# Changes to a minibinder against a Treponema glycosyltransferase

The target was a glycosyltransferase from Treponema.

Target sequence: MKKHAQVFMLDGVGINLEKFKAFFPEEKLALRSKYKYDSEDFIILYIAEFIPRKDHEFFIKNIPELRKQIPNLKVIMPGRGVQLKEMKILAVNLEVDDIVWFLGYRKDINLLCAISDLYVTTSRQEGLPISVIEAMASGLPIVASNIRGQTDAVVPGRNGQLYQLGNDADFVEKILALYKNPGLRAEMRKNNIEDSEKYSVDIAVEKMAEIYGECVRKNSILL

Starting binder sequence: HMSNIEEAKEVLKKAMKKAKPSEKKIFNELNKFIEETEKGKVNLKEMFKRRDELVEKGKKKLSKASMIALYVITALLAIELINREAKQ

Folding the sequences together gives this model.
Amino acid sequence: MKKHAQVFMLDGVGINLEKFKAFFPEEKLALRSKYKYDSEDFIILYIAEFIPRKDHEFFIKNIPELRKQIPNLKVIMPGRGVQLKEMKILAVNLEVDDIVWFLGYRKDINLLCAISDLYVTTSRQEGLPISVIEAMASGLPIVASNIRGQTDAVVPGRNGQLYQLGNDADFVEKILALYKNPGLRAEMRKNNIEDSEKYSVDIAVEKMAEIYGECVRKNSILL
Amino acid sequence: HMSNIEEAKEVLKKAMKKAKPSEKKIFNELNKFIEETEKGKVNLKEMFKRRDELVEKGKKKLSKASMIALYVITALLAIELINREAKQ
């Protein structure tokens, strides 16, 4: 009785993962049509603040090669940060600004997940990779750097692929492997939805710990 | 231009004109779902649960064209609920 009540309270706090539930493939097409995305686009999503640790520069520098091998590639990069303007300039210089969509701050992250085909992160350092977990809950296959945090969430061949941090050729190869195998992506969608459910409680607990830590710091300062 | 709810109602109206008698019950359930969403009686968690139930029923009884309408309508309802949550 008490244990079930405590789990219910934690589940109530973790409601946010519910909005990331996977859409069916047929719904993706309807969503893309509604928002004027092309049904034939291959859409890669990276949700991150534009700061050095997230390494959008590494991602963008590899887009010319990805574009050569992925017809109709589009890359969606919501977020703000100190490097946003620099990354827009980089995309222009690399002549990929026509396919990289810098959306700024977005509240509809679950919609962006729903219309996308692949989640890619180039982060160099993570604790709990919340955006990866949210993408998994939406059914997106993952390509992530081979760092602690990411390796806890992403099992190669089950949830996505891991590339060696800083290795351009490996990064491109891992993305192409998923692009070329729609059957594997469909399998990963099912796995990722299943595997993400354990994190609904963990995310809620992590967020509550952050709130508690802020309250303690604020009270120490005021005192 | 049309709201997500207005567009969902229009898709349903067109689908019901072509619906077989065997499909009517599912479309009536879908109409009720649209109305409850409009009135704020459905949250996103419940939306996905009811969508899954309707899709399972639809796979057994709906034509391909009716299934497309079902998916379009449920996608529009999901967008509406996401947008309402974003405003709060």

All structures and binding outcomes described here were predicted computationally, not measured.

## Ile82 to Thr

Binder Ile82, in helix 4, rested against target Asn110. With the change to Thr, the predicted association improved greatly over the starting design, and this mutant became the template for further changes. Thr82 hydrogen-bonded to Asn110 and touched target Asp108 and Leu111. Elsewhere, binder Phe48 gained contact with target Lys19, binder Ile79 reached target Lys34, and binder Ala86 made a backbone hydrogen bond to target Lys107. A smaller side chain bearing a hydroxyl probably suited this partly polar patch.

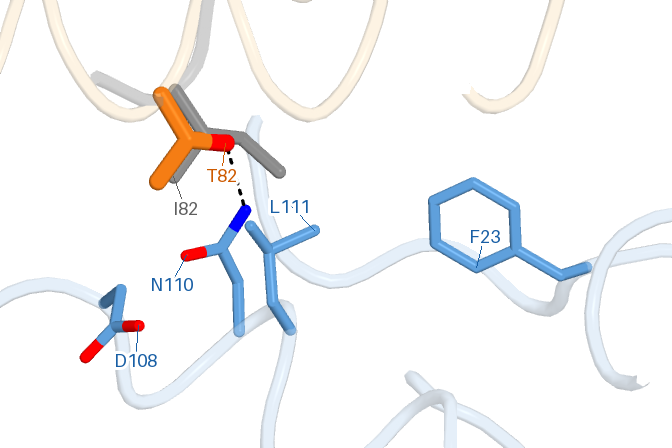
Ile82 to Thr, with the old side chain in gray, the new one in orange, and target Phe23, Asp108, Asn110 and Leu111 in blue. Here and below, any dashes link polar atoms that lie close in one sampled model; some don't hold up in repeat predictions, and the text doesn't count them.

## His1 to Ser, Glu36 to Asp and Ile79 to Leu

Binder His1, in a loop, and Glu36, in helix 2, had no stable target contacts, while Ile79, in helix 4, met target Leu31, Lys34 and Leu111. Predicted affinity following the three changes turned out higher, and all entered the template. Leu79 exchanged target Leu31 for Tyr35, Ser1 and Asp36 stayed off the interface, and binder Asn4 lost a hydrogen bond to target Lys34. Leucine may have fitted better, but its contribution was not isolated.

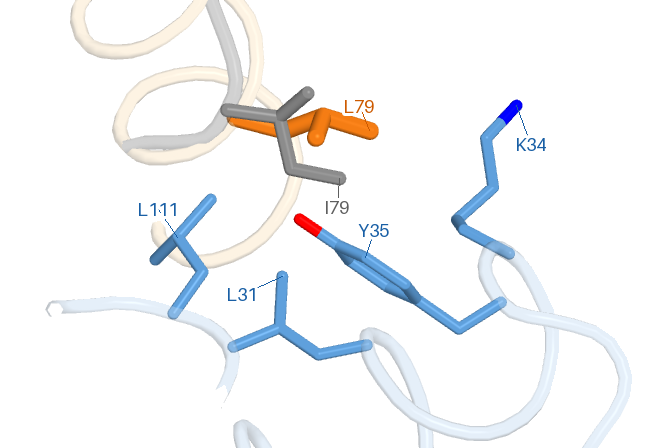
Ile79 to Leu, beside target Leu31, Lys34, Tyr35 and Leu111.

## Tyr71 to Leu

Binder Tyr71, in helix 4, lay against target Phe24, Glu26 and Glu27. The change to Leu was evaluated for its effect on binding, and the prediction was favorable. Leu71 was carried forward. It touched the same residues, so the contacts did not explain the gain.

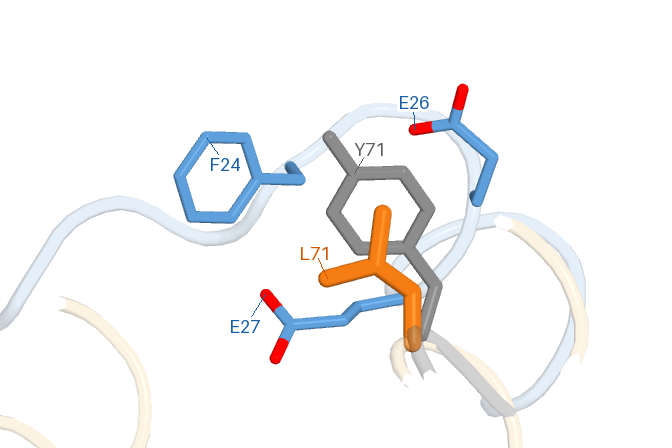
Tyr71 to Leu, beside target Phe24, Glu26 and Glu27.

## Ala8 to Ile

Binder Ala8, in helix 1, made no lasting contact with the target. With Ile there, the modelled association deteriorated sharply, and Ala8 was kept. Ile8 also lay off the interface, so its bulk may instead have disturbed the binder's own helix packing.

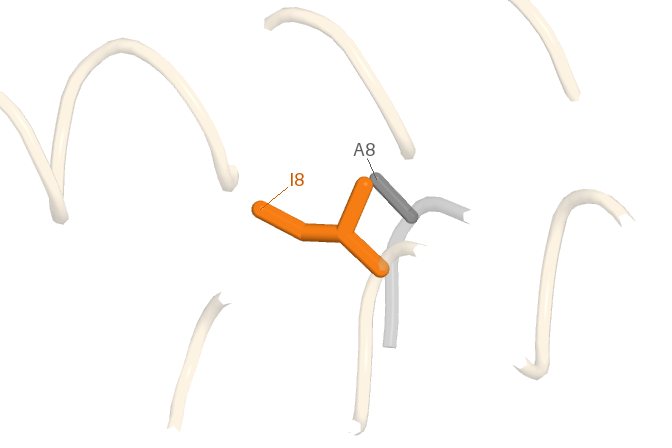
Ala8 to Ile, with no target residue near enough to show.

## Asn83 to Glu

Binder Asn83, in helix 4, had no consistent partner on the target. Computed affinity following the change to Glu was essentially unchanged, and the template kept Asn83. Glu83 found no partner either, which probably explained why the charge was tolerated.

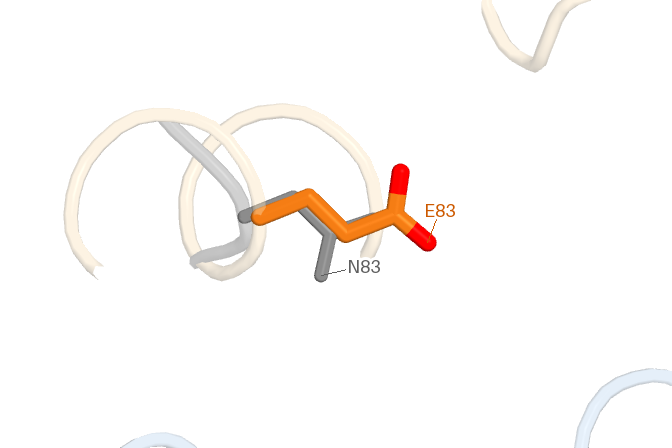
Asn83 to Glu, with no target residue close enough to appear.

## Ile68 to Thr and Leu71 to Tyr

In binder helix 4, Ile68 grazed target Glu26, and Leu71 contacted target Phe24, Glu26 and Glu27. The predicted effect of the pair on binding was favorable, and both changes joined the template. Thr68 made no stable contact, and the restored Tyr71 kept the same partners. This mutant differed only by Thr68 from the earlier template that Leu71 had surpassed, which pointed to Thr68 as helpful, although the contacts did not show why.

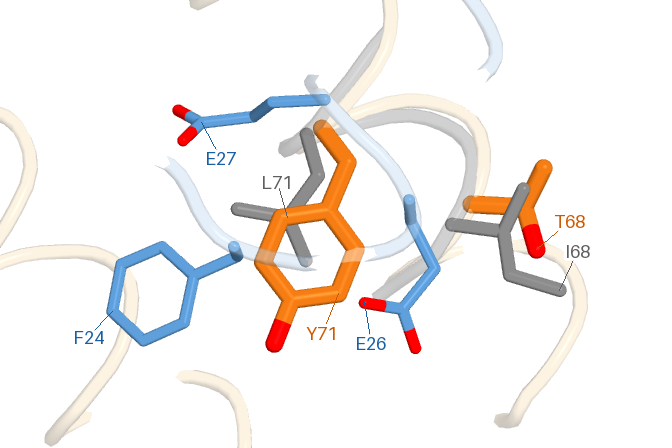
Leu71 to Tyr and Ile68 to Thr, with target Phe24, Glu26 and Glu27.

## Phe48 to Gln and Tyr71 to Phe

Binder Phe48, in helix 3, lay across target Lys19, Lys21 and Phe23, while binder Tyr71 met target Phe24, Glu26 and Glu27. With both changes, the predicted association deteriorated greatly, and neither was kept. Phe71 preserved the tyrosine's contacts, but Gln48 had only a hydrogen bond to the backbone of target Glu18. Lost aromatic packing at position 48 was the likelier cause, though neither change was tested alone.

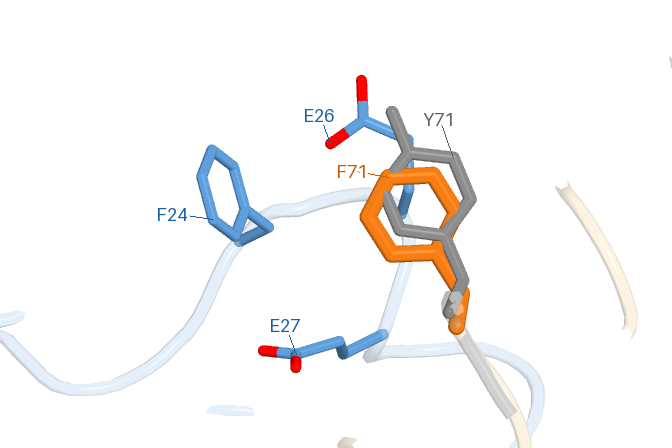
Tyr71 to Phe, beside target Phe24, Glu26 and Glu27.

## Ala75 to Arg

Binder Ala75, in helix 4, sat against target Glu27 and Leu31. Predicted affinity following the change to Arg turned out far lower, and Ala75 remained. The mutant could not be placed reliably on the target. A long, charged side chain probably lacked room where a methyl group had fitted.

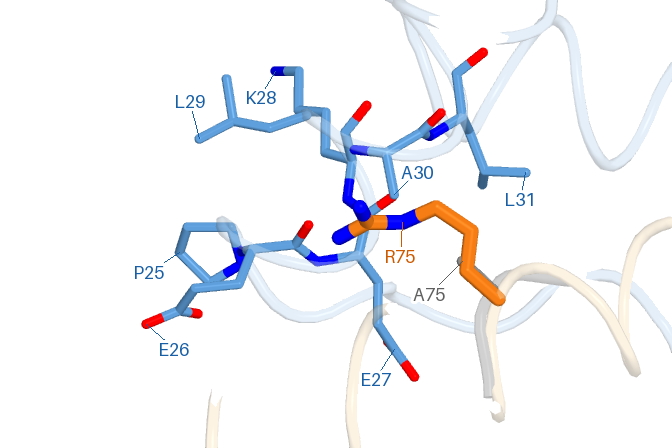
Ala75 to Arg, overlaid on the template's pose, with target residues including Glu27, Ala30 and Leu31.

## Val72 to Leu

Binder Val72, in helix 4, only brushed target Ala30. The change to Leu was evaluated, and the predicted effect on binding was neutral, so Val72 stayed. Leu72 made the same marginal contact, suggesting that its extra carbon added little packing.

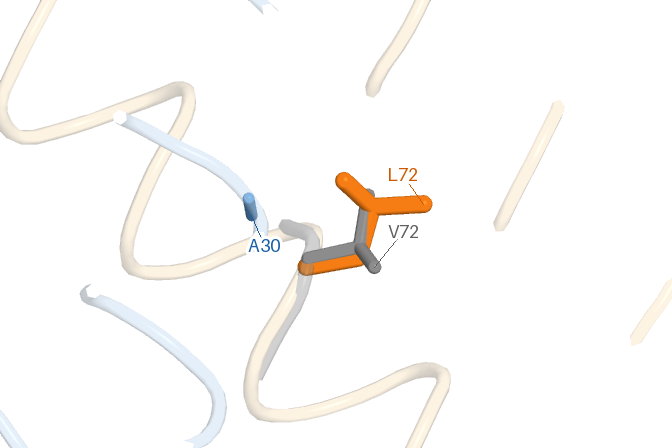
Val72 to Leu, near target Ala30.

## Lys45 to Tyr

Binder Lys45, in helix 3, leaned on target Glu18 and formed a salt bridge with target Asp202. With Tyr in its place, the modelled association became much weaker, and the change was dropped. Tyr45 still touched Glu18 but lacked the salt bridge. A bulky, rigid ring may have been poorly accommodated beside these acidic residues.

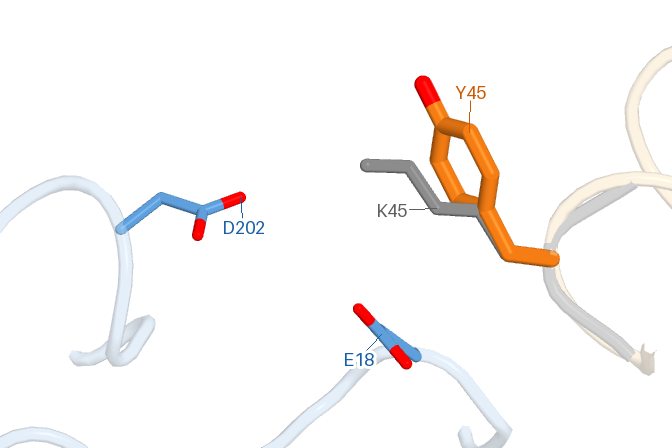
Lys45 to Tyr, with target Glu18 and Asp202.

## Asn4 to Gln

Binder Asn4, in helix 1, made glancing contact with target Lys34. Computed affinity following the change to Gln turned out lower, and Asn4 was retained. The longer amide touched Lys34 just as lightly, leaving the loss unexplained.

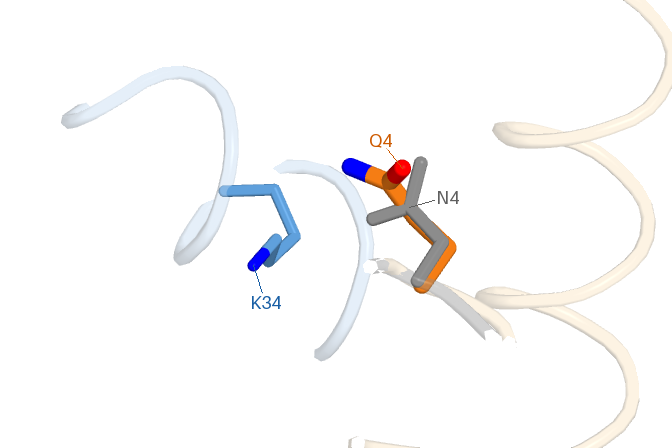
Asn4 to Gln, near target Lys34.

## Leu79 to Asp

Binder Leu79 nestled among target Lys34, Tyr35 and Leu111. The binding prediction for Asp at this position was strongly unfavorable, and the template kept Leu79. Asp79 retained those neighbours and added a hydrogen bond to Tyr35, while binder Asn4 regained its bond to Lys34. The cost of burying a carboxylate against largely nonpolar surfaces probably outweighed these bonds.

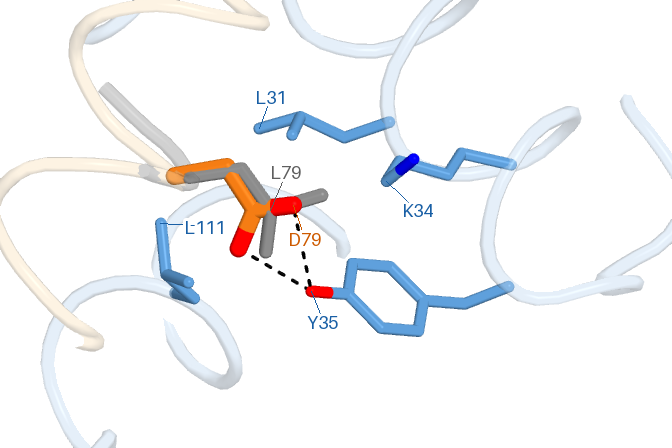
Leu79 to Asp, beside target Leu31, Lys34, Tyr35 and Leu111.

## Ala78 to Lys and Leu79 to Met

In binder helix 4, Ala78 touched target Phe23, and Leu79 touched target Lys34, Tyr35 and Leu111. With both changes, the predicted association deteriorated severely, and the template stood. No dependable binding arrangement emerged. Lysine may have crowded Phe23, or methionine may have fitted poorly, but the two effects could not be separated.

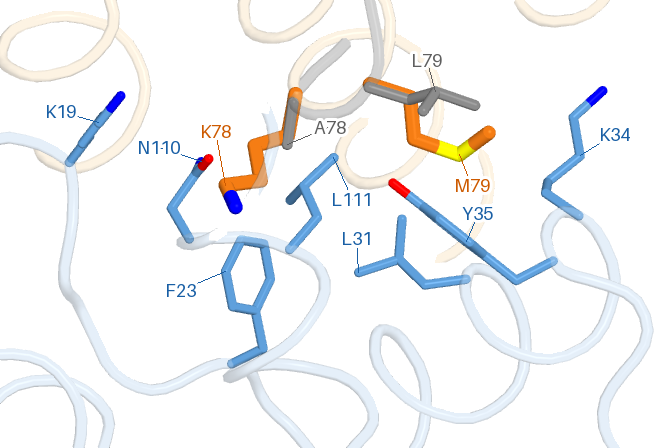
Leu79 to Met and Ala78 to Lys, overlaid on the template's pose, with target residues including Phe23, Lys34, Tyr35 and Leu111.

## Lys45 to Asn

Binder Lys45, which contacted target Glu18 and Asp202, was next replaced with Asn. Predicted affinity turned out about the same, and Lys45 was kept. Asn45 lost both contacts and only grazed target Lys21. The salt bridge therefore appeared dispensable, suggesting that the earlier penalty came from tyrosine itself.

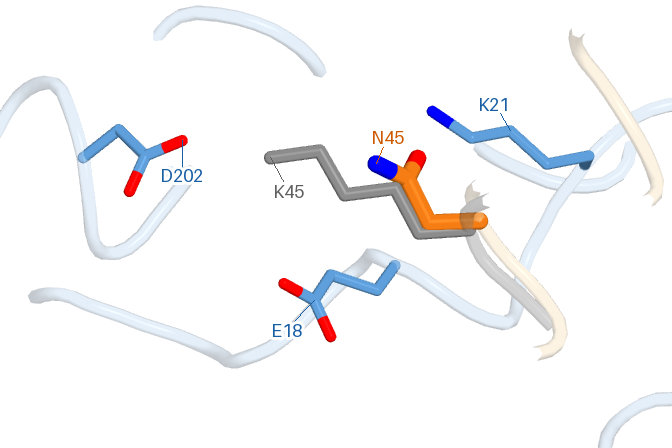
Lys45 to Asn, with target Glu18, Lys21 and Asp202.

## Asp52 to Phe and Leu79 to Met

Binder Asp52, in helix 3, lightly touched target Phe24, while binder Leu79 met target Lys34, Tyr35 and Leu111. The pair was evaluated for its effect on binding, and the prediction was strongly unfavorable, so neither change was adopted. The mutant's placement was too uncertain to assign contacts. Both mutants containing Met79 fared badly, which cast suspicion on methionine, but each carried another change that could have been responsible.

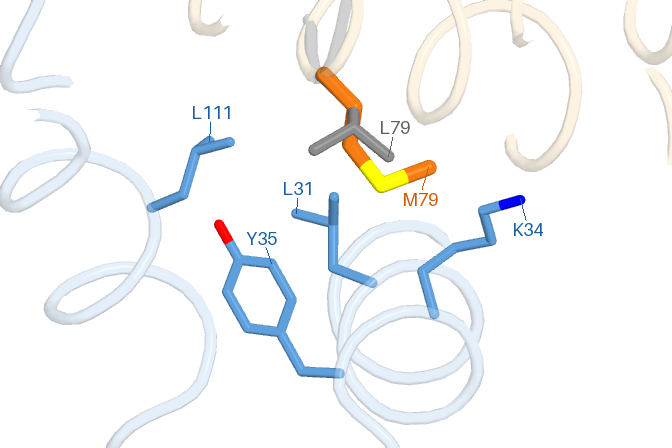
Leu79 to Met, overlaid on the template's pose, with target Leu31, Lys34, Tyr35 and Leu111.

## The final design

The best design carried His1 to Ser, Glu36 to Asp, Ile68 to Thr, Ile79 to Leu and Ile82 to Thr. It was predicted to bind far better than the starting design, and its interface was modelled with confidence.

Final binder sequence: SMSNIEEAKEVLKKAMKKAKPSEKKIFNELNKFIEDTEKGKVNLKEMFKRRDELVEKGKKKLSKASMTALYVITALLALELTNREAKQ

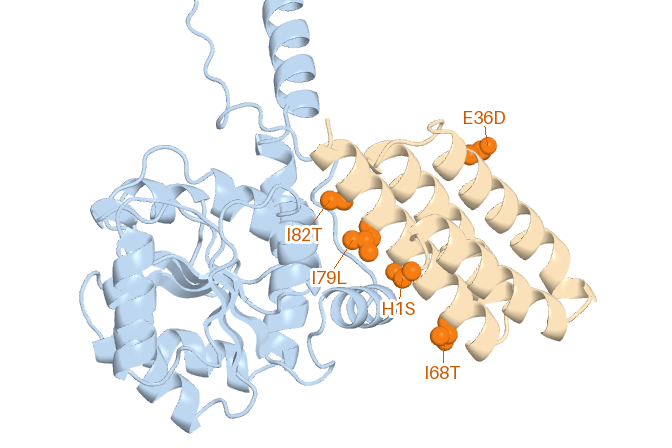
The final complex, with the target in pale blue, the binder in pale orange, and side chains that differ from the start as orange spheres.

## What the predictions favored

Binder helices 3 and 4 carried most of the interface. In helix 4, the predictions favored a small hydrogen-bonding residue, Thr, at position 82 beside target Asn110, and a hydrophobic Leu at 79 against target Lys34, Tyr35 and Leu111. Small side chains appeared to suit position 75 and, less certainly, 78. Position 71 accepted Leu or Tyr against target Phe24, Glu26 and Glu27, and Thr was preferred to Ile at 68 alongside Tyr71. In helix 3, an aromatic residue at 48 seemed suited to the target loop around Phe23.

Several other contacts were present but never varied. Binder Arg51 formed a salt bridge with target Glu27 and a hydrogen bond to the backbone of target Ala22. Binder Thr74 hydrogen-bonded to Glu27, and binder Glu7 paired with target Lys34.

The predictions argued against a long, charged residue at binder position 75, a carboxylate at 79, Tyr at 45 and Gln at 4, and also against Ile at 8, even though it lay outside the interface. Overall, they favored hydrogen bonding at the polar patch around target Asn110, and disfavored mutants that gained hydrogen bonds by giving up a hydrophobic side chain at binder position 48 or 79.